Biochemist: The target is a cupin domain-containing protein from Pseudomonadota.

Target sequence: MSLAPQKFSKGPYSATNPNCRFMNRSPKGAWTAPILMEWELTGESVTDEHVHDEFAYVIEGKLFVEADGVTVEANAGDTVCVPAGALGRYSAPEYARILGVYAPNPSGIPAKSNTYAKISGQGDSVQKPT

Starting minibinder: SKEEVEEYKKQIRELMIPIRDKDPKEAGKLVLAYMAEVGESSDDPEEVKEFLEKVQRVAAKVFA

Backbone model:
Amino acid sequence: MSLAPQKFSKGPYSATNPNCRFMNRSPKGAWTAPILMEWELTGESVTDEHVHDEFAYVIEGKLFVEADGVTVEANAGDTVCVPAGALGRYSAPEYARILGVYAPNPSGIPAKSNTYAKISGQGDSVQKPT
Amino acid sequence: SKEEVEEYKKQIRELMIPIRDKDPKEAGKLVLAYMAEVGESSDDPEEVKEFLEKVQRVAAKVFA
């Protein structure tokens, strides 16, 4: 047993999710220590729902985080939490790079959804004031 | 071997991109299934290859 510091280098992209690199482990089964990952969005959004809290620290860019009818804008240096059980939607119309933290999931109940979507071009998502 | 696992993961990744573009909900199901059934830390080439075969079957259906 070691009490020494552990370093987790930048890992490869997930086999099934090209936006995400898990640092210390992946969310398979139950976990009692936080799981860290770096992920990014470029002109896209992701919606997910799971039984554990998720924290998003914005390393670079701008992220919009929506849950429970409330949207929060997060810029570099900000942290947002989407609480356990919420249907969270994370959007970056331009770009965001994020350090994600999954809080513990000792029950091991798997995530219910994880769906990416492009933020559409001219006809769908672009709004002008006036 | 470790090289086999990484090669299978690479092939999965290459297929997931067009699947997500065509059918994002189906891609999401594959993401969740991989996390539940295999996990990113798997060193078992048979387990990863079996999942690659699942992804290939989904690709064949999505693009049929």

Structural biologist: All structures and outcomes here are computed, and no experiment supports them.

Biochemist: The first round changes the binder by I to V at position 12, M to Q at position 16 and V to A at position 31. What happens?

Structural biologist: It ranks worse, so the starting design remains the parent. Binder V12 still touches target A15, and A31 still touches target T16, while Q16 adds a hydrogen bond to the T16 backbone. Trimming two hydrophobic side chains may loosen the packing more than that bond repays.

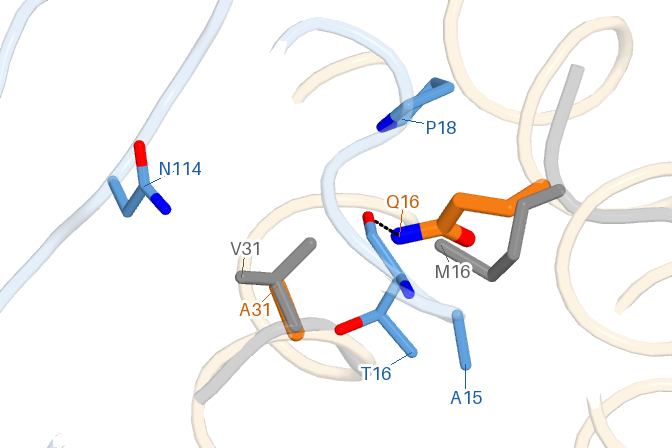
M to Q at position 16 and V to A at position 31 beside target A15, T16 and N114, with old side chains gray, new ones orange and target residues blue. Throughout, dashed lines are the polar contacts of just the one model drawn; a bond that most other predictions lack is treated as absent in the text.

Biochemist: What about K to M at position 9 with A to W at position 36?

Structural biologist: The pair is predicted to bind worse. M9 keeps the contact with target A15. Where alanine only grazed target K28, W36 lies against K28, G29, W31, P110 and A111. However, binder L32 loses target K112 and binder M35 loses target F22, so the large ring may displace its neighbors.

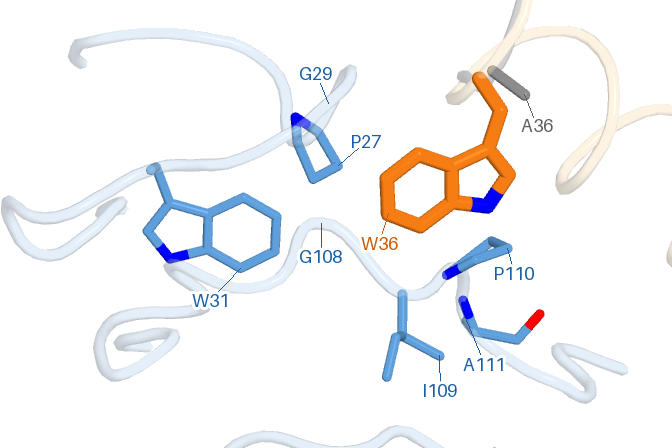
A to W at position 36, with target G29, W31, P110 and A111.

Biochemist: And L to V at position 32, M to Q at position 35 and E to D at position 40?

Structural biologist: This ranks better and becomes the parent. In the binder's second helix, V32 keeps target A111 and S113 but releases K112 and N114, and Q35 keeps target P27 but releases F22. In the following loop, D40 retains hydrogen bonds to target S14 and the A15 backbone while giving up F22 and S26. Elsewhere, binder V31 reaches target N114, and binder D21 forms a salt bridge with target K118. Shorter side chains at 32 and 40 may let the binder settle more comfortably, though no replacement is isolated.

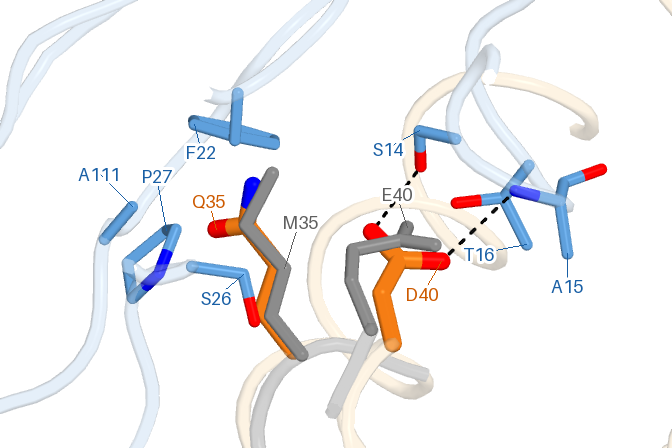
E to D at position 40 and M to Q at position 35, with target S14, A15, F22 and P27.

Biochemist: How does M to F at position 16 fare with Y to F at position 34?

Structural biologist: Worse than the parent, by prediction. F16 adds target P18 to the existing T16 contact, and F34 sits on target A15 and T16 as tyrosine did. But binder K9 leaves A15, and binder R13 trades its hydrogen bonds with the target backbone at Y13 and A15 for one at P18. The first helix seems to shift against this loop.

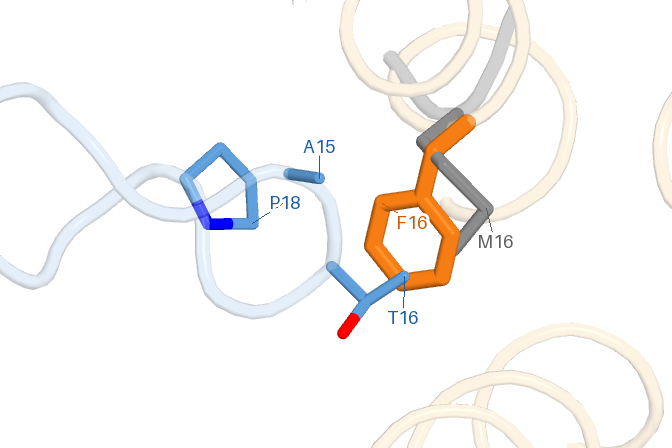
M to F at position 16, with target A15, T16 and P18.

Biochemist: Next is R to L at position 20, G to I at position 28 and D to Y at position 40.

Structural biologist: That ranks far worse, with no reliable placement on the target. In the parent, R20 hydrogen-bonds to target N17 and N19 and rests on P18 and Y116, while D40 holds target S14 and A15. Leucine cannot make those bonds, tyrosine is much larger than aspartate, and isoleucine adds bulk near target N114 and T115. Any of these could be responsible.

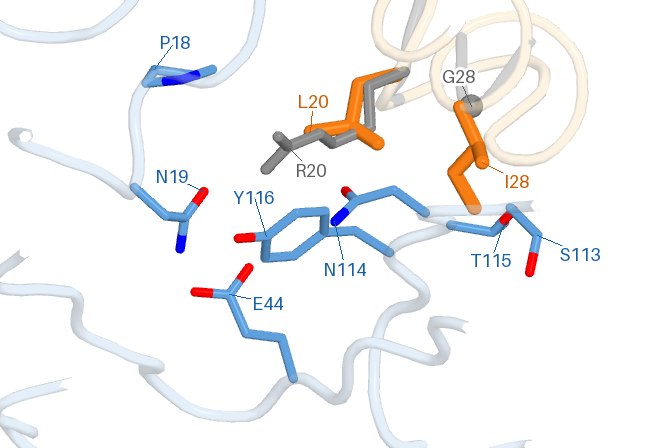
R to L at position 20 and G to I at position 28, overlaid on the parent's pose near target N19, N114, T115 and Y116.

Biochemist: What comes of I to K at position 17 and A to G at position 36?

Structural biologist: The ranking is essentially unchanged, and the parent stays. Isoleucine touched target P18, whereas lysine finds no lasting partner. G36, like alanine, only skims target K28. Binder R13 loses some contacts and the salt bridge to target K118 disappears, suggesting these are dispensable here.

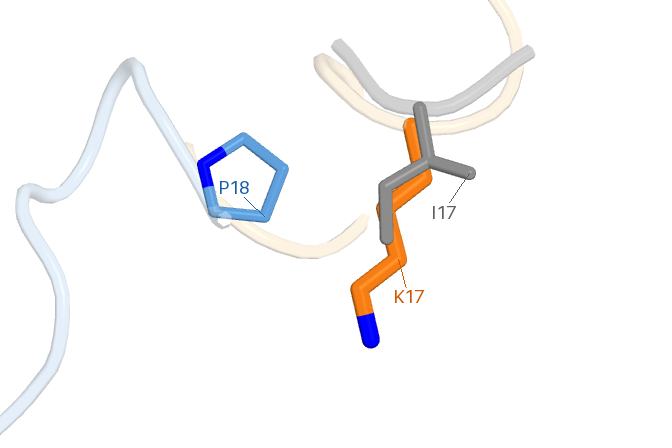
I to K at position 17, with target P18.

Biochemist: And R to F at position 13 with E to L at position 37?

Structural biologist: Predicted binding is far worse, and no dependable pose emerges. R13 lay against target Y13 and A15, hydrogen-bonding to the backbone of both. E37 hardly reached target K28. A rigid ring may fit poorly beside that loop, but the lost negative charge could also matter.

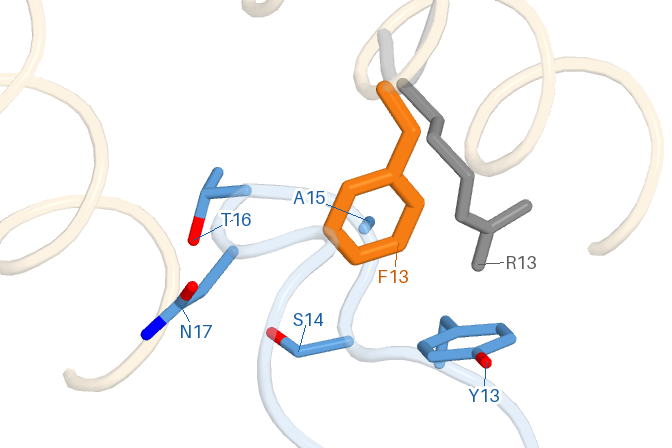
R to F at position 13, overlaid on the parent's pose beside target Y13, S14 and A15.

Biochemist: Suppose we take R to A at position 20 with A to G at position 36.

Structural biologist: The design ranks worse. Alanine at 20 keeps none of arginine's contacts with target N17, P18, N19 and Y116, and binder R13 loses its bond to the target Y13 backbone. Since G36 appeared earlier without evident cost, the missing arginine is the likelier cause.

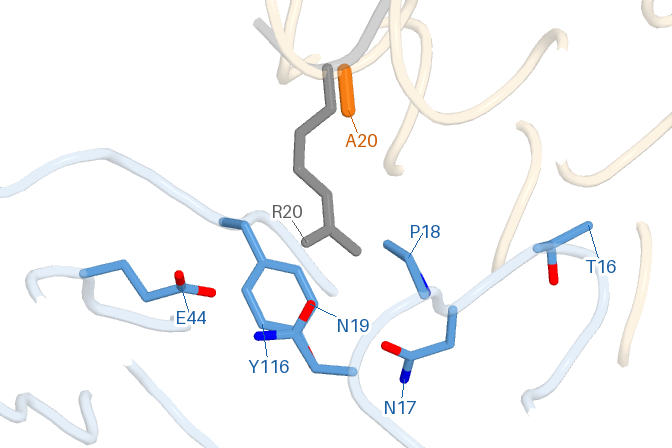
R to A at position 20, with target N17, P18, N19 and Y116.

Biochemist: What about R to K at position 13, D to W at position 40 and E to R at position 47?

Structural biologist: It ranks far worse and cannot be placed with confidence. Tryptophan puts a large ring where a small carboxylate bonded to target S14 and A15. Lysine may not reproduce arginine's bond to target Y13, and R47 brings positive charge near target K28. Their effects cannot be separated.

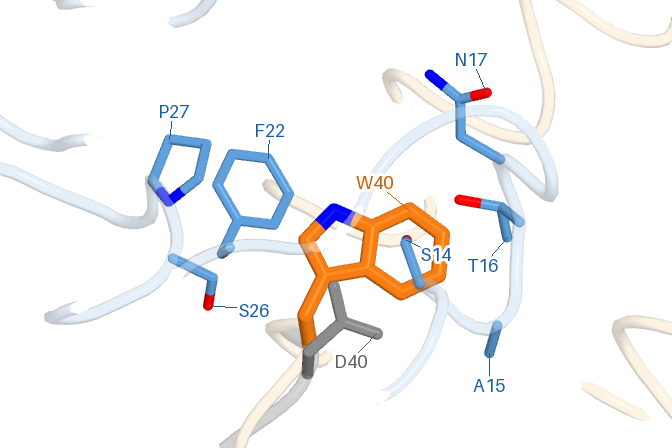
D to W at position 40, overlaid on the parent's pose near target S14, A15, F22 and S26.

Biochemist: Then M to Q at position 16 with E to P at position 37?

Structural biologist: This is predicted to bind far worse, without a settled pose. M16 rested on target T16, and E37 was peripheral. Glutamine at 16 still allowed a pose in the first round, so I suspect the proline, which lacks a backbone NH and could distort the second helix.

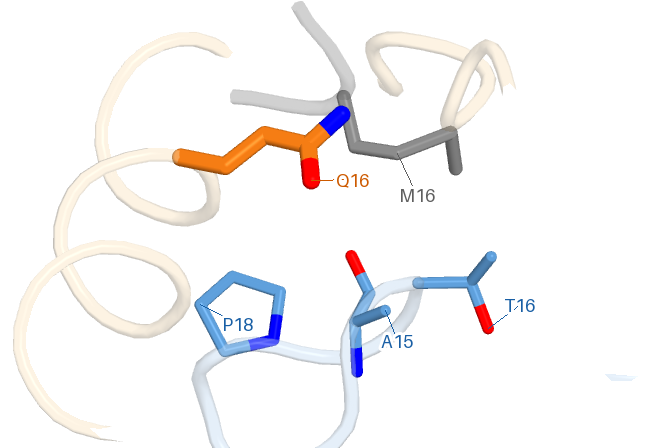
M to Q at position 16, overlaid on the parent's pose beside target A15, T16 and P18.

Biochemist: How about R to K at position 20 and D to R at position 40?

Structural biologist: The ranking is far worse, and the pose becomes uncertain. Lysine preserves the charge but lacks the branched guanidinium group that can bond to both target N17 and N19. Arginine at 40 reverses the charge and replaces an acceptor suited to the target's S14 hydroxyl and A15 backbone.

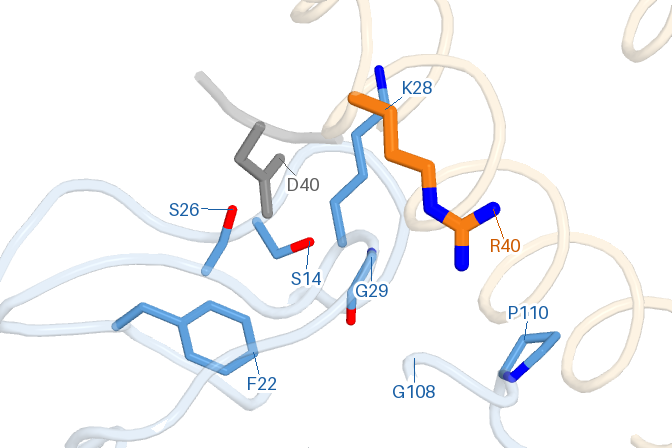
D to R at position 40, overlaid on the parent's pose near target S14, F22, S26 and K28.

Biochemist: And D to E at position 21 with G to S at position 28?

Structural biologist: It ranks level with the parent, which stays. E21 maintains the salt bridge to target K118. Where glycine made little contact, S28 hydrogen-bonds to target T115 and the N114 backbone. Those bonds may only repay the cost of removing water from polar groups.

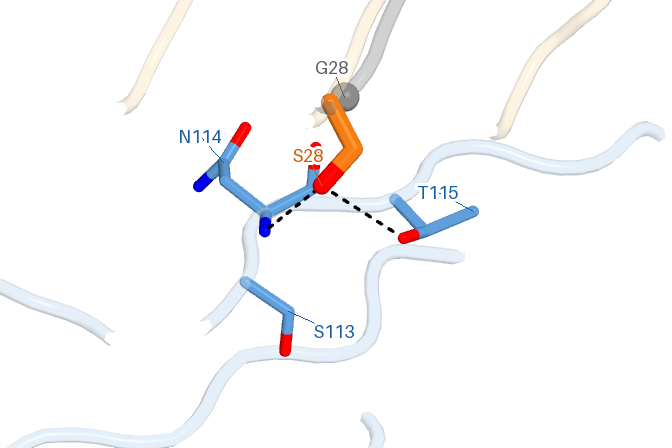
G to S at position 28, with target S113, N114 and T115.

Biochemist: Next come R to F at position 20, A to Q at position 36 and G to Q at position 39.

Structural biologist: Together they rank far worse, leaving no credible pose. Phenylalanine cannot supply arginine's bonds to target N17 and N19. The glutamines also enlarge small residues that lay close to target K28, and one removes a loop glycine whose flexibility may help.

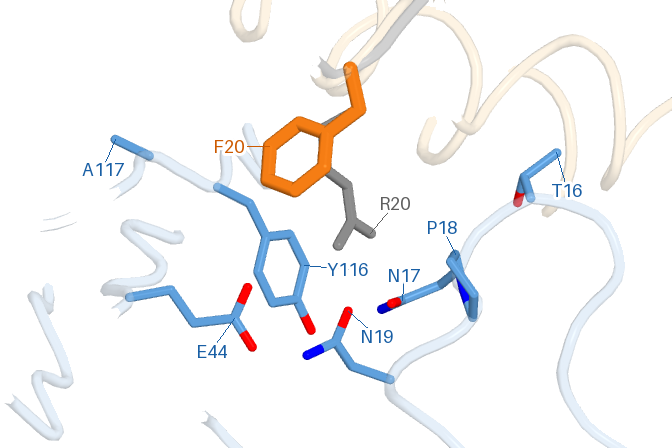
R to F at position 20, overlaid on the parent's pose near target N17, P18, N19 and Y116.

Biochemist: What does M to R at position 16 do with L to G at position 30?

Structural biologist: Predicted binding becomes far worse, with no trustworthy pose. Arginine brings a charge to where methionine covered target T16. L30 scarcely met T16, but glycine there could weaken the helix and the binder's own packing.

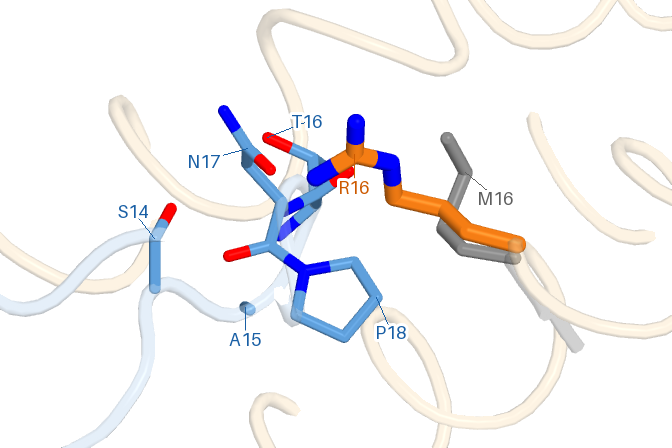
M to R at position 16, overlaid on the parent's pose beside target A15, T16 and P18.

Biochemist: And R to T at position 13 with R to W at position 20?

Structural biologist: This ranks far worse, and the binder moves. T13 leaves target Y13 and A15 for the S107 backbone. W20 abandons the site around target N17 and N19 for E49, H50, V51, I109 and K112. These contacts appear to be a poor substitute for the original site.

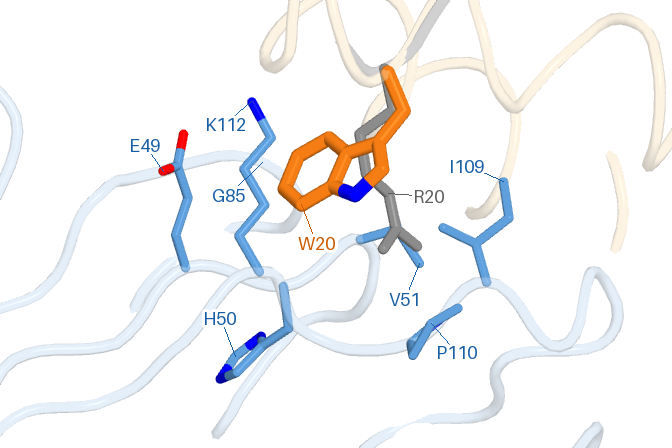
R to W at position 20, with the old binder overlaid on the new pose near target E49, H50, V51, I109 and K112.

Biochemist: What about R to F at position 20 with Q to R at position 35?

Structural biologist: The variant is predicted to bind far worse and has no well-defined pose. Arginine's hydrogen-bonding group is again missing at 20. At 35, a longer, charged side chain replaces the glutamine on target P27, which may add to the cost.

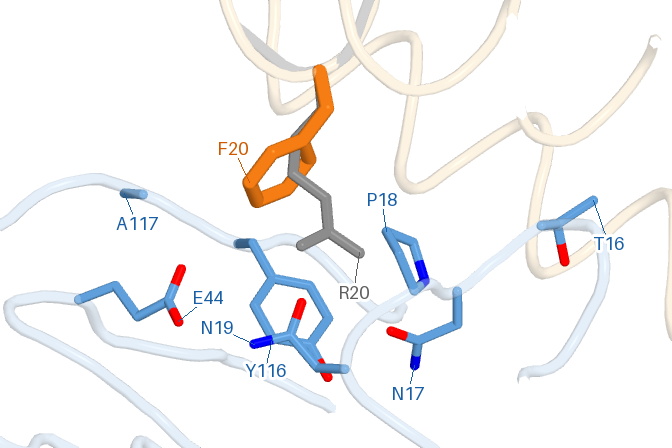
R to F at position 20, overlaid on the parent's pose beside target N17, N19 and Y116.

Biochemist: How does D to E at position 21 fare with K to E at position 25?

Structural biologist: It ranks better and takes over as the parent. E21 keeps the salt bridge to target K118, and E25, like lysine, only brushes target T115. Binder R13 stops packing against target Y13, and binder I17 leaves target P18. The contacts do not explain the gain. More negative charge near K118 might help, but E25 never appears alone.

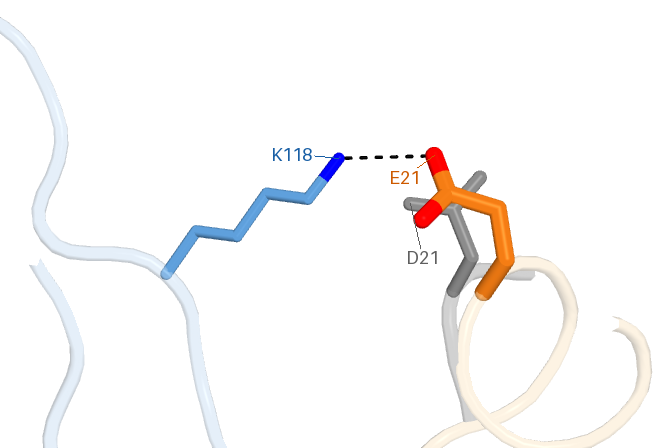
D to E at position 21, with target K118.

Biochemist: And R to L at position 13 with M to Q at position 16?

Structural biologist: This is predicted to bind better, so both replacements carry forward. L13 gives up the bond to the target Y13 backbone, keeps the main-chain bond and packing with A15, and adds P18. Q16 still covers target T16 and also bonds to its backbone. Binder I17 regains P18, while E21 loses target K118. Leucine plausibly suits the nonpolar A15 and P18, but neither replacement earns sole credit, and Q16 also featured in variants that ranked worse.

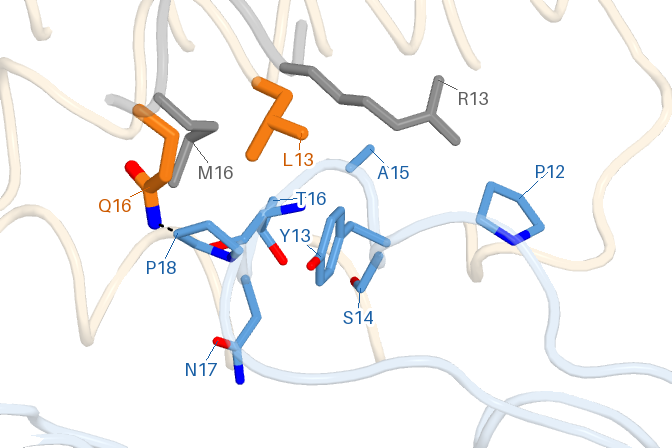
R to L at position 13 and M to Q at position 16, with target Y13, A15, T16 and P18.

Biochemist: Which design is best overall?

Structural biologist: That one. It ranks far better than the start and has a confidently predicted interface. It carries L13, Q16, E21, E25, V32, Q35 and D40.

Final sequence: SKEEVEEYKKQILELQIPIREKDPEEAGKLVVAYQAEVGDSSDDPEEVKEFLEKVQRVAAKVFA

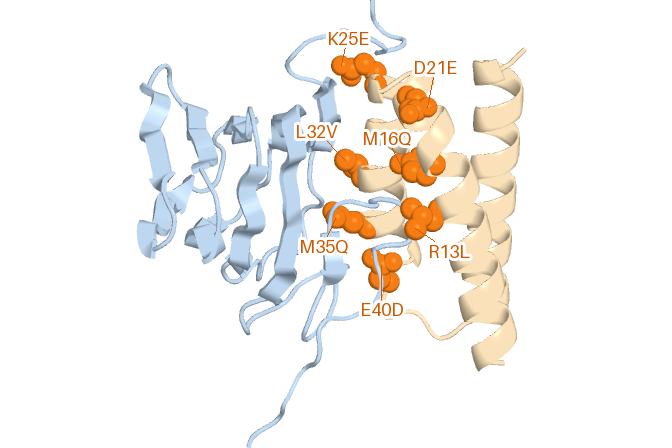
The final complex, with the target pale blue, the binder pale orange and side chains that differ from the start as orange spheres.

Biochemist: So what does this target want from a binder?

Structural biologist: The predictions favor a close fit around the target loop from S14 to N19. Binder R20 has the strongest support: it bonds to target N17 and N19, and every variant replacing it ranks worse, though always alongside other replacements. At binder position 40, they favor a short acidic side chain facing target S14 and A15.

Between these, binder K9, I12, L13, I17, V31 and Y34 provide packing across target A15, T16 and P18, with Q16 bonding to the T16 backbone. Modestly sized V32 and Q35 cover target A111, S113 and P27. Binder V38 and S41 bond to target K28 and S26 through the main chain, and binder E47 pairs with K28.

The predictions argue against aromatic or positive side chains at binder position 40, bulk at 36, and proline at 37 or glycine at 30, although that evidence comes from combined replacements. They favor preserving the fit over simply adding contacts.